# Fitting a nanobody to a DUF2507 protein

How do you cover a surface where greasy side chains sit right beside charged ones? A binder has to shield the former from water without stranding the latter away from a polar partner. That is the problem posed by our site, which spans helices, strands and loops on a DUF2507 domain-containing protein from Lactobacillaceae.

Here is the target: MEVKFYQQLLADDTSTSILGYEVLRDILIPELTGENKTILYWAGKRLAREIFLDKSEDLASFFEKAGWGSLKAGKAKKNQQLFELSGKIIKLRQQNIKQADFLLEAGFLAETLQNQTGCVTEAIIKDNDSHNGKIIFLVQQDPSLPLDAAVRPDKPPLRFTSASEKGLGQK

And here is the starting nanobody: QWQLVESGGGLVQAGGSLRLSCTASGFTGSLDYMGWYRQTAGNEREWVAFIFLLGLADYADSVKGRFTISRDNAKNTVYLQMNSLKPEDTAVYYCAAFYFEPNRLSWGQGTPVTVSS

A model of the two together, with the target as the first chain:
Amino acid sequence: MEVKFYQQLLADDTSTSILGYEVLRDILIPELTGENKTILYWAGKRLAREIFLDKSEDLASFFEKAGWGSLKAGKAKKNQQLFELSGKIIKLRQQNIKQADFLLEAGFLAETLQNQTGCVTEAIIKDNDSHNGKIIFLVQQDPSLPLDAAVRPDKPPLRFTSASEKGLGQK
Amino acid sequence: QWQLVESGGGLVQAGGSLRLSCTASGFTGSLDYMGWYRQTAGNEREWVAFIFLLGLADYADSVKGRFTISRDNAKNTVYLQMNSLKPEDTAVYYCAAFYFEPNRLSWGQGTPVTVSS
């Protein structure tokens, strides 16, 4: 994938329709994966190698721009970090999709943090709190397990510096 | 070449327990994910549990509280402790493993479990 094309898409003010997102996410993708839903975790990790975010602040920006929801860091303790995912799309999916999965987001989150820190990183869905419209990810790292350099992304990073911020702030 | 070798299946009475194991025989690296799926005749394969390299684990709702997954990274072996077994747990249990590059899922040949009432 050419990063230049996705950089141009960040400058585009066109909103993605919720219907268009949902048809792909909760109808087409499950049809393609069948019963092997856990493959979506690695699809998310693969996506993070194609859409390389080298800055931690760009995670939340990407989630918003991609229509995945509002991501924010939660409580941290030794080698563990919670992340909270919320927003209209999260609540709609939790309320309307039987066993809506969030493994794609978990895999993307884990791989992005692994790429940024150089440490083996894993993530699971710790809590699917449909009452409060939230998904809680538990991210775990092991600083003693450094990555092999051959595993790191070979793509240029996608940057959110000017185009997304201008688009959001102008209107 | 390496392969996943399951063991520990068999016949057990309802309410009983079994412990499955699966070893990545001949593998010289570390597997990022090891897990279990199960399949009954005429049905699709169903995910049961997985465990990551660092020990984070998750379970299908149907087995939470009854099944426990664990791994021994030095042996590249995953275990599934199945307690309070029910007749609906009757299936062929398949070990699965993933590693990051290239995104490959490998399967074992399966180990049958029968839970009699």
């Amino acid at each position: 994938m050419e990063v230049k094309f996705y950089q141009q898409l960040l400058a585009d003010d066109t909103s993605t329709s919720i219907l268009g997102y949902e048809v792909l996410r909760d109808i087409l993708i499950p049809e393609l994966t069948g019963e092997n839903k856990t493959i979506l975790y690695w699809a998310g990790k693969r996506l993070a190698r194609e859409i390389f975010l080298d800055k931690s602040e760009d995670l939340a920006s990407f989630f918003e721009k991609a229509g995945w929801g509002s991501l924010k860091a939660g409580k941290a303790k030794k080698n563990q970090q919670l992340f909270e995912l919320s927003g209209k799309i999260i609540k709609l999916r939790q309320q309307n999709i039987k066993q809506a999965d969030f493994l794609l987001e978990a895999g993307f989150l884990a791989e992005t943090l692994q790429n940024q820190t150089g440490c083996v990183t894993e993530a699971i869905i710790k809590d699917n709190d449909s009452h409060n419209g939230k998904i809680i990810f538990l991210v775990q790292q092991d600083p003693s397990l450094p990555l092999d350099a051959a595993v790191r992304p070979d793509k240029p990073p996608l940057r959110f510096t000017s185009a997304s911020e201008k688009g959001l702030g102008q209107k | 070449q390496w392969q996943l070798v399951e063991s520990g299946g068999g016949l057990v009475q309802a309410g009983g327990s079994l412990r499955l194991s699966c070893t990545a025989s001949g593998f010289t690296g570390s597997l990022d994910y090891m897990g279990w799926y199960r399949q009954t005749a005429g049905n699709e394969r169903e995910w049961v549990a997985f465990i990551f390299l660092l020990g984070l684990a998750d379970y299908a709702d149907s087995v939470k509280g009854r099944f426990t997954i664990s791994r021994d990274n030095a042996k590249n072996t995953v275990y599934l402790q199945m307690n309070s077994l029910k007749p609906e747990d009757t299936a062929v249990y398949y070990c699965a493993a993933f590693y990051f590059e290239p995104n490959r899922l490998s399967w074992g040949q399966g180990t049958p479990v029968t839970v009699s009432s």

Numbering is sequential along each chain, with no antibody scheme. Every structure here is modelled, and every effect on binding comes from a computed score rather than an experiment.

At the start, the nanobody's CDR2 loop lies against the target's strands, around Glu122, Ile124 and Gln140. CDR1 and CDR3 meet at the target's helical Trp42, while the framework reaches the target loop running from Glu35 to Thr38. We compare each variant with the parent, meaning the best design so far.

## 1. Leucine 56 to arginine

We begin in CDR2 with leucine 56 to arginine, which is predicted to be strongly deleterious. Leu56 rests on the target's Glu122, Ala123, Ile124, Leu138 and Gln140. With arginine, the nanobody cannot be placed reliably. Presumably this largely nonpolar patch is a poor home for a charge, even with a glutamate nearby.

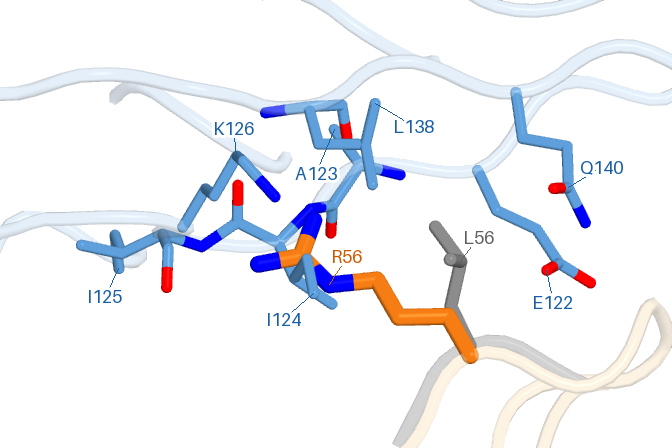
Leucine 56 (gray) to arginine (orange), with the variant laid onto the parent's pose and target residues, including Glu122, Ile124 and Leu138, in blue. Only one of the repeated predictions is pictured each time, with dashes for its possible hydrogen bonds; the text goes by what most predictions agree on, which may be fewer bonds.

## 2. Phenylalanine 52 to methionine

Changing phenylalanine 52 to methionine, also in CDR2, is predicted to be neutral. Methionine touches the same target residues as the ring: Tyr41, Glu122 and Ile124. A flexible hydrophobic chain apparently can stand in here, although the binder's Glu101 loses its salt bridge to target Arg49. As with any tie, we keep the parent.

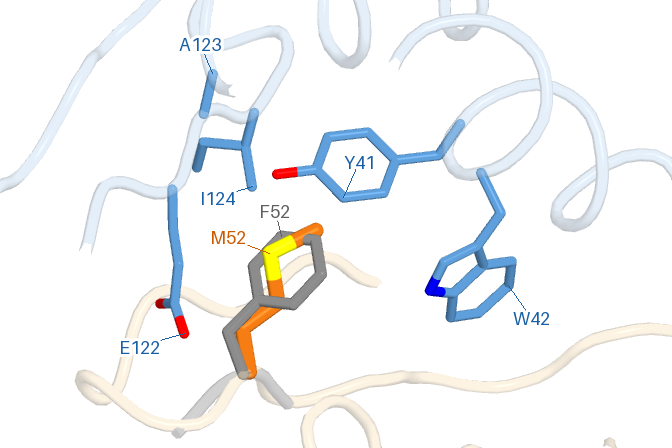
Phenylalanine 52 to methionine, beside the target's Tyr41, Glu122 and Ile124.

## 3. Leucine 54 to threonine

Leucine 54 to threonine is expected neither to help nor to hurt. This CDR2 leucine covers the target's Val120, Glu122 and Gln140 through Asp142, and its backbone hydrogen-bonds to Glu122 and Gln140. The smaller threonine retains only Asp142. Contacts come and go elsewhere, and gains such as a backbone hydrogen bond from binder Phe100 to target Arg46 may offset the losses.

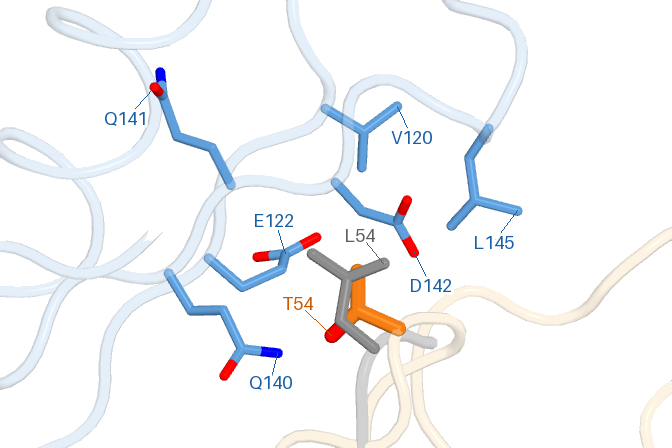
Leucine 54 to threonine, with the target's Val120, Gln140 and Asp142.

## 4. Leucine 54 to histidine

At the same position, leucine 54 to histidine comes out level by the score. Histidine keeps the leucine's packing partners and hydrogen-bonds to the backbone of target Gln140, while the loop's backbone bonds to target Glu122 disappear. This partly polar spot seems able to accept a polar ring.

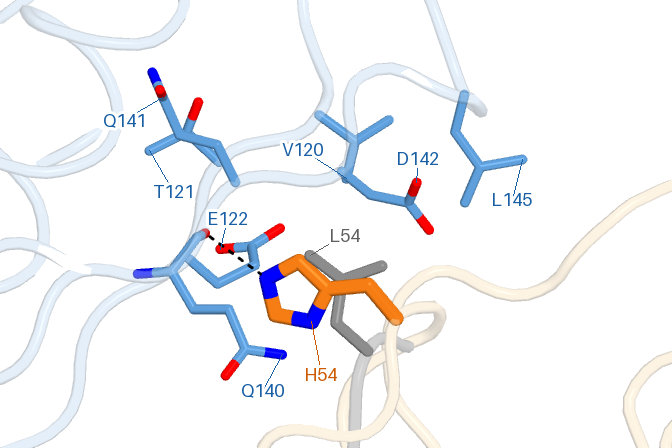
Leucine 54 to histidine, among the target's Val120, Glu122 and Gln140.

## 5. Leucine 56 to tyrosine

For leucine 56 to tyrosine, the prediction is neutral. Of the leucine's partners on the target, tyrosine keeps just Ile124, and the nanobody shifts. Framework contacts with target Glu35 and Thr38 are lost, while binder Leu53 reaches target Leu145 and binder Phe100 reaches target Ala150 and Val151. The complex seems to adjust to uncharged bulk more readily than to arginine.

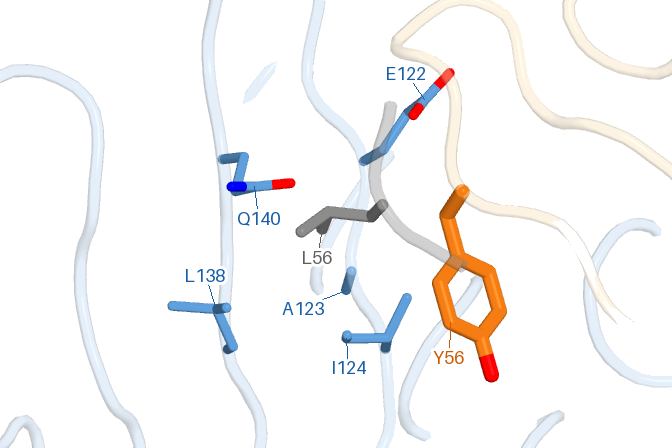
Leucine 56 to tyrosine, near the target's Ala123, Ile124 and Leu138.

## 6. Leucine 53 to valine

Shortening leucine 53 to valine makes little difference by the score. Either residue at this CDR2 position hydrogen-bonds to target Glu122 through its backbone. That interaction needs no particular side chain, which probably explains the tolerance.

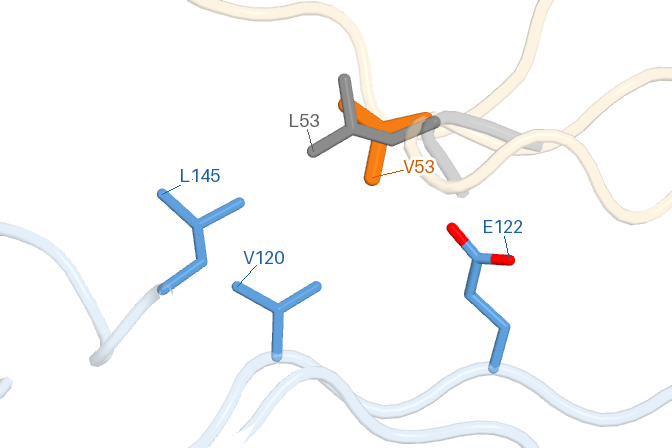
Leucine 53 to valine, with the target's Val120, Glu122 and Leu145.

## 7. Tyrosine 33 to tryptophan

Over in CDR1, tyrosine 33 to tryptophan is predicted to be neutral. The tyrosine lies against the target's Thr38 and Trp42, whereas the larger ring meets only Thr38. So aromatic contact with Trp42 from this position may be worth rather little.

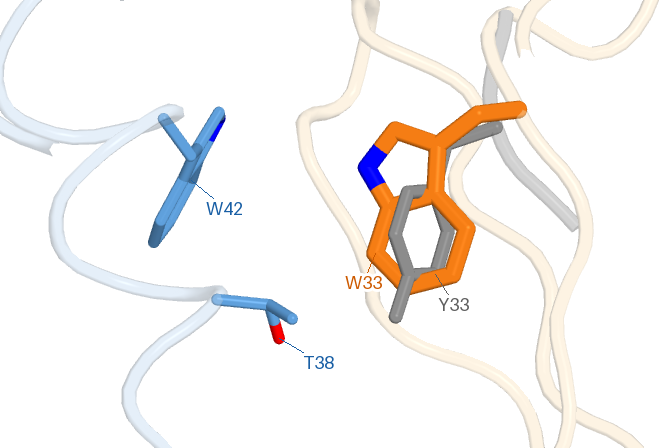
Tyrosine 33 to tryptophan, next to the target's Thr38 and Trp42.

## 8. Aspartate 58 to asparagine

Aspartate 58 to asparagine, in CDR2, is expected to hurt. The change removes a charge at the fringe of the interface: aspartate grazes target Ile125, and asparagine grazes Ile124 as well. Elsewhere, binder Phe50 leaves target Ile124, and binder Glu101 loses its salt bridge to target Arg49. That bridge also breaks in the neutral Met52 variant, so the contacts offer no clear explanation. We keep aspartate.

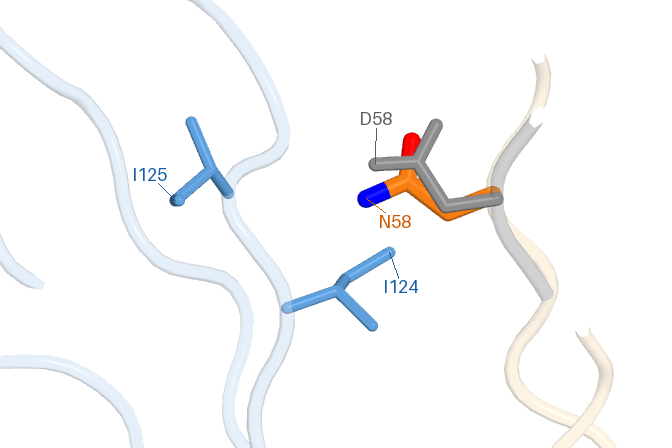
Aspartate 58 to asparagine, alongside the target's Ile124 and Ile125.

## 9. Phenylalanine 98 to methionine

In CDR3, phenylalanine 98 to methionine ties with the parent by the score. Both side chains press against target Trp42, suggesting that nonpolar bulk suffices without a ring. Some contacts elsewhere go at no apparent net cost, including the hydrogen bond from binder Tyr37 to target Thr38.

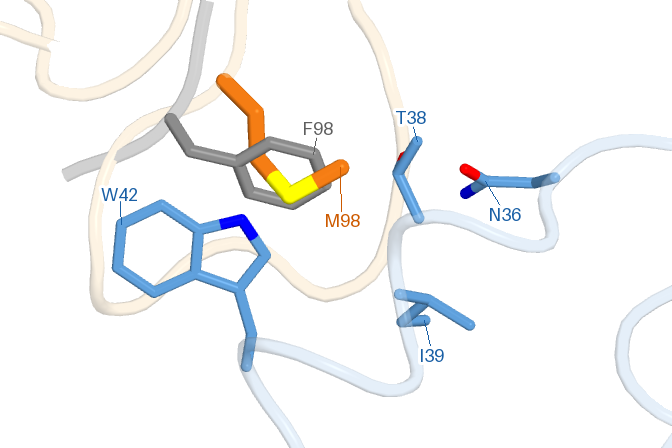
Phenylalanine 98 to methionine, with the target's Thr38, Ile39 and Trp42.

## 10. Phenylalanine 52 to lysine

The variant changing phenylalanine 52 to lysine is far inferior by the score. The parent's ring sits against target Tyr41, Glu122 and Ile124, but lysine yields no trustworthy arrangement to inspect. Since methionine is similarly flexible and is tolerated, charge is the likely problem.

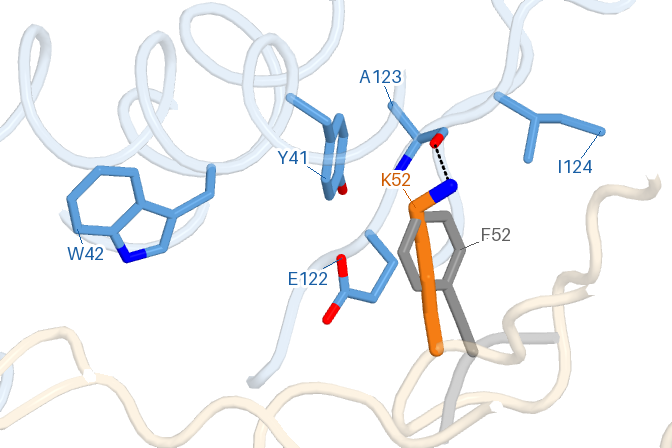
Phenylalanine 52 to lysine, shown with the target's Tyr41, Glu122 and Ile124.

## 11. Leucine 105 to tryptophan

Leucine 105 to tryptophan, in CDR3, is predicted to be beneficial. Leucine only brushes target Asn36, while tryptophan extends that light touch to Thr38, Ile39 and Trp42. Meanwhile, target Arg46 gains a backbone hydrogen bond from binder Phe100 and packing from binder Asn103. The big ring may therefore act indirectly, settling CDR3 against the helix. This variant becomes the parent.

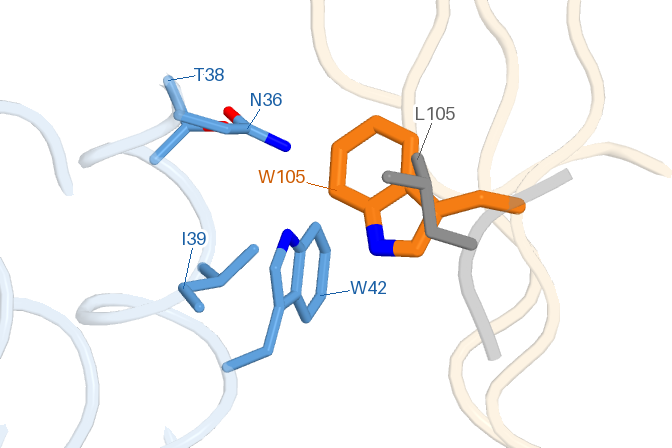
Leucine 105 to tryptophan, near the target's Asn36, Thr38, Ile39 and Trp42.

## 12. Phenylalanine 52 to lysine

With Trp105 in the parent, we revisit phenylalanine 52 to lysine, and it is again expected to hurt badly. This time we have contacts to read. Phenylalanine touches the target's Tyr41, Trp42, Glu122 and Ile124. Lysine gives up Trp42 and Ile124 and hydrogen-bonds to the backbone of target Ala123. That bond probably cannot repay both the lost packing and the cost of stripping water from a charge.

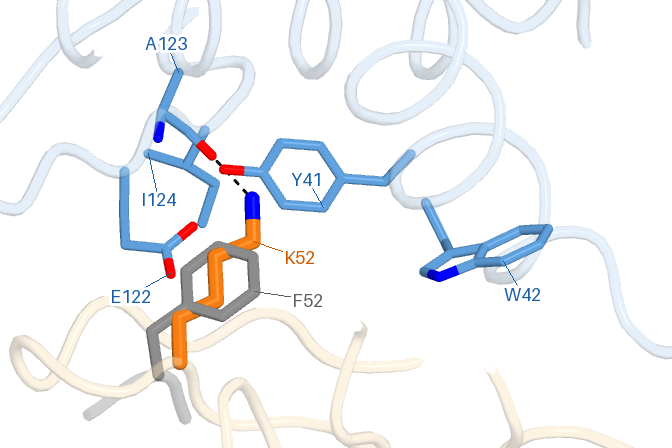
Phenylalanine 52 to lysine, among the target's Tyr41, Trp42, Ala123 and Ile124.

## 13. Leucine 54 to isoleucine

Changing leucine 54 to isoleucine gives a variant that is superior by the score. Isoleucine stays against target Val120, Glu122, Gln140 and Asp142, but drops Gln141 and the backbone bond to Glu122. Nearby, target Ile124 trades contact with binder Phe52 for binder Asp58, and binder Asp32 approaches the like-charged target Glu122.

These contacts do not explain the gain. Branching near the backbone may shape the loop favorably, though the similarly branched threonine is neutral in the earlier parent, so nonpolar bulk may matter too. We carry Ile54 forward with Trp105.

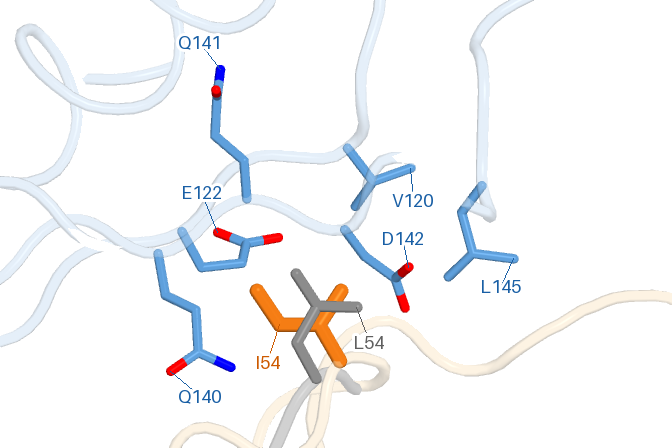
Leucine 54 to isoleucine, beside the target's Val120, Glu122, Gln140 and Asp142.

## 14. Phenylalanine 52 to asparagine

Phenylalanine 52 to asparagine is predicted to be highly deleterious. In this parent the ring contacts target Tyr41, Trp42 and Glu122, and with asparagine no dependable model of the complex emerges. Asparagine is uncharged, so we should broaden our reading of lysine: this position seems to need a sizeable hydrophobic side chain.

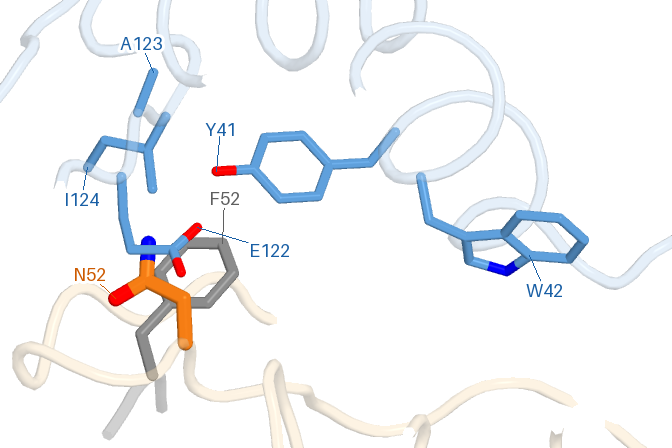
Phenylalanine 52 to asparagine, with the target's Tyr41, Trp42 and Glu122.

## 15. Isoleucine 54 to histidine

By the score, isoleucine 54 to histidine is inferior to the parent. Histidine keeps the isoleucine's packing partners, adds target Gln141 and hydrogen-bonds to the backbone of target Gln140, while binder Leu56 loses target Glu122. Notice that the reference has moved. Histidine matches leucine and isoleucine beats leucine, so this result fits, even though histidine touches more of the target.

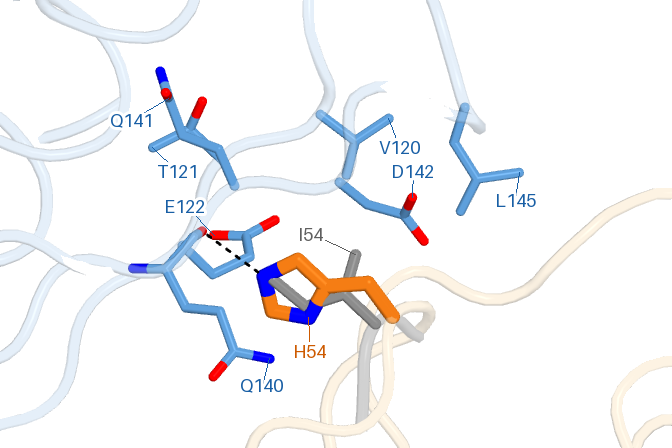
Isoleucine 54 to histidine, near the target's Glu122, Gln140 and Gln141.

## 16. Phenylalanine 98 to serine

Cutting phenylalanine 98 to serine is expected to hurt. Where the ring lies firmly on target Trp42, serine hardly reaches it. Binder Phe52 also loses Trp42, and binder Phe100 loses target Lys45, although binder Trp105 closes on target Asn36. Taken with the neutral methionine, this suggests that position 98 needs enough nonpolar bulk to cover the target's tryptophan. The parent stands.

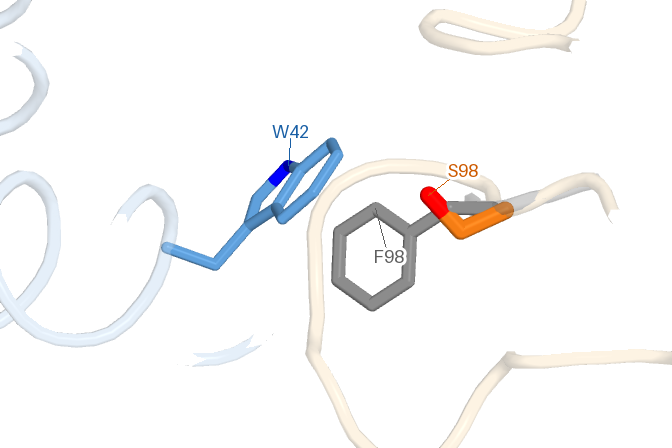
Phenylalanine 98 to serine, beside the target's Trp42.

## 17. Tyrosine 33 to glutamate

Tyrosine 33 to glutamate is predicted to be strongly beneficial. In this parent, tyrosine simply leans on target Trp42. Glutamate packs against both Thr38 and Trp42 and hydrogen-bonds to each. The framework also engages the target loop, with binder Tyr37 bonding to the backbone of target Lys37 and binder Trp47 resting against that lysine. The close approach of binder Asp32 to target Glu122 disappears too.

A carboxylate can accept hydrogen bonds from a threonine hydroxyl and an indole NH, which plausibly explains why glutamate gains where the larger tryptophan does not. We keep this change.

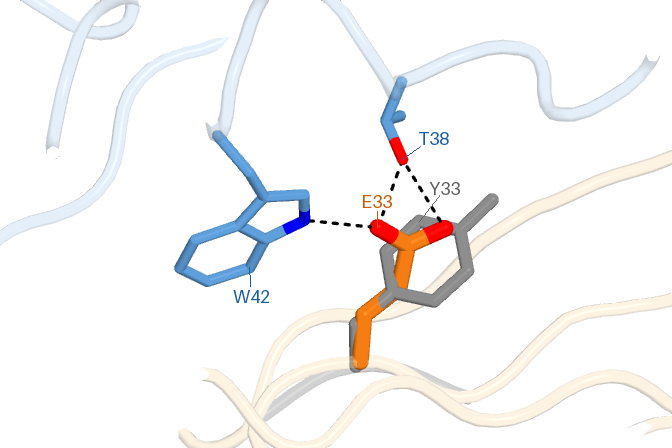
Tyrosine 33 to glutamate, next to the target's Thr38 and Trp42.

## What this target wants

The best design overall combines Glu33, Ile54 and Trp105. It is far superior to the start by the score, and its interface is predicted with confidence.

Its sequence is: QWQLVESGGGLVQAGGSLRLSCTASGFTGSLDEMGWYRQTAGNEREWVAFIFLIGLADYADSVKGRFTISRDNAKNTVYLQMNSLKPEDTAVYYCAAFYFEPNRWSWGQGTPVTVSS

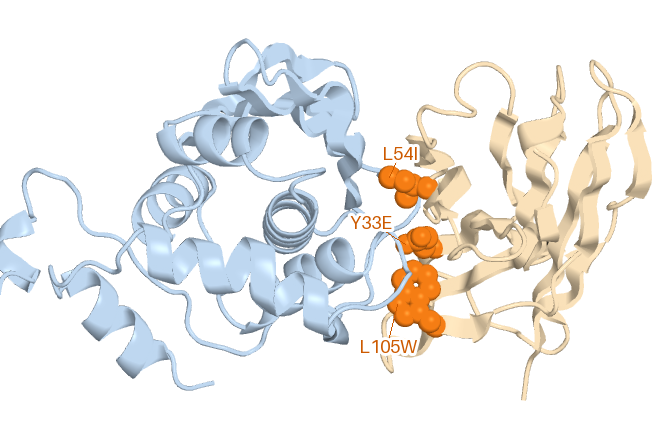
The whole final complex, with the target in pale blue, the binder in pale orange and the side chains that differ from the start as orange spheres.

The predictions favor a binder that surrounds the target's Trp42 with both nonpolar and polar partners. That means substantial hydrophobic side chains at binder positions 52 and 98, either phenylalanine or methionine, and a glutamate at 33 to hydrogen-bond with target Thr38 and Trp42.

Against the target's strands, they favor isoleucine at binder position 54 and an uncharged residue such as leucine at 56, with aspartate retained at 58. Position 53 accepts leucine or valine. In CDR3, they favor tryptophan at 105, beside target Asn36. The final model also lays binder Phe100 along the helix and pairs binder Glu101 with target Arg46 and Arg49, although no variant tests those positions directly.

The predictions argue against lysine or asparagine at binder position 52, arginine at 56 and serine at 98. On this mixed surface, they reward a new charge where hydrogen-bond partners await it, and penalize one that displaces important hydrophobic packing.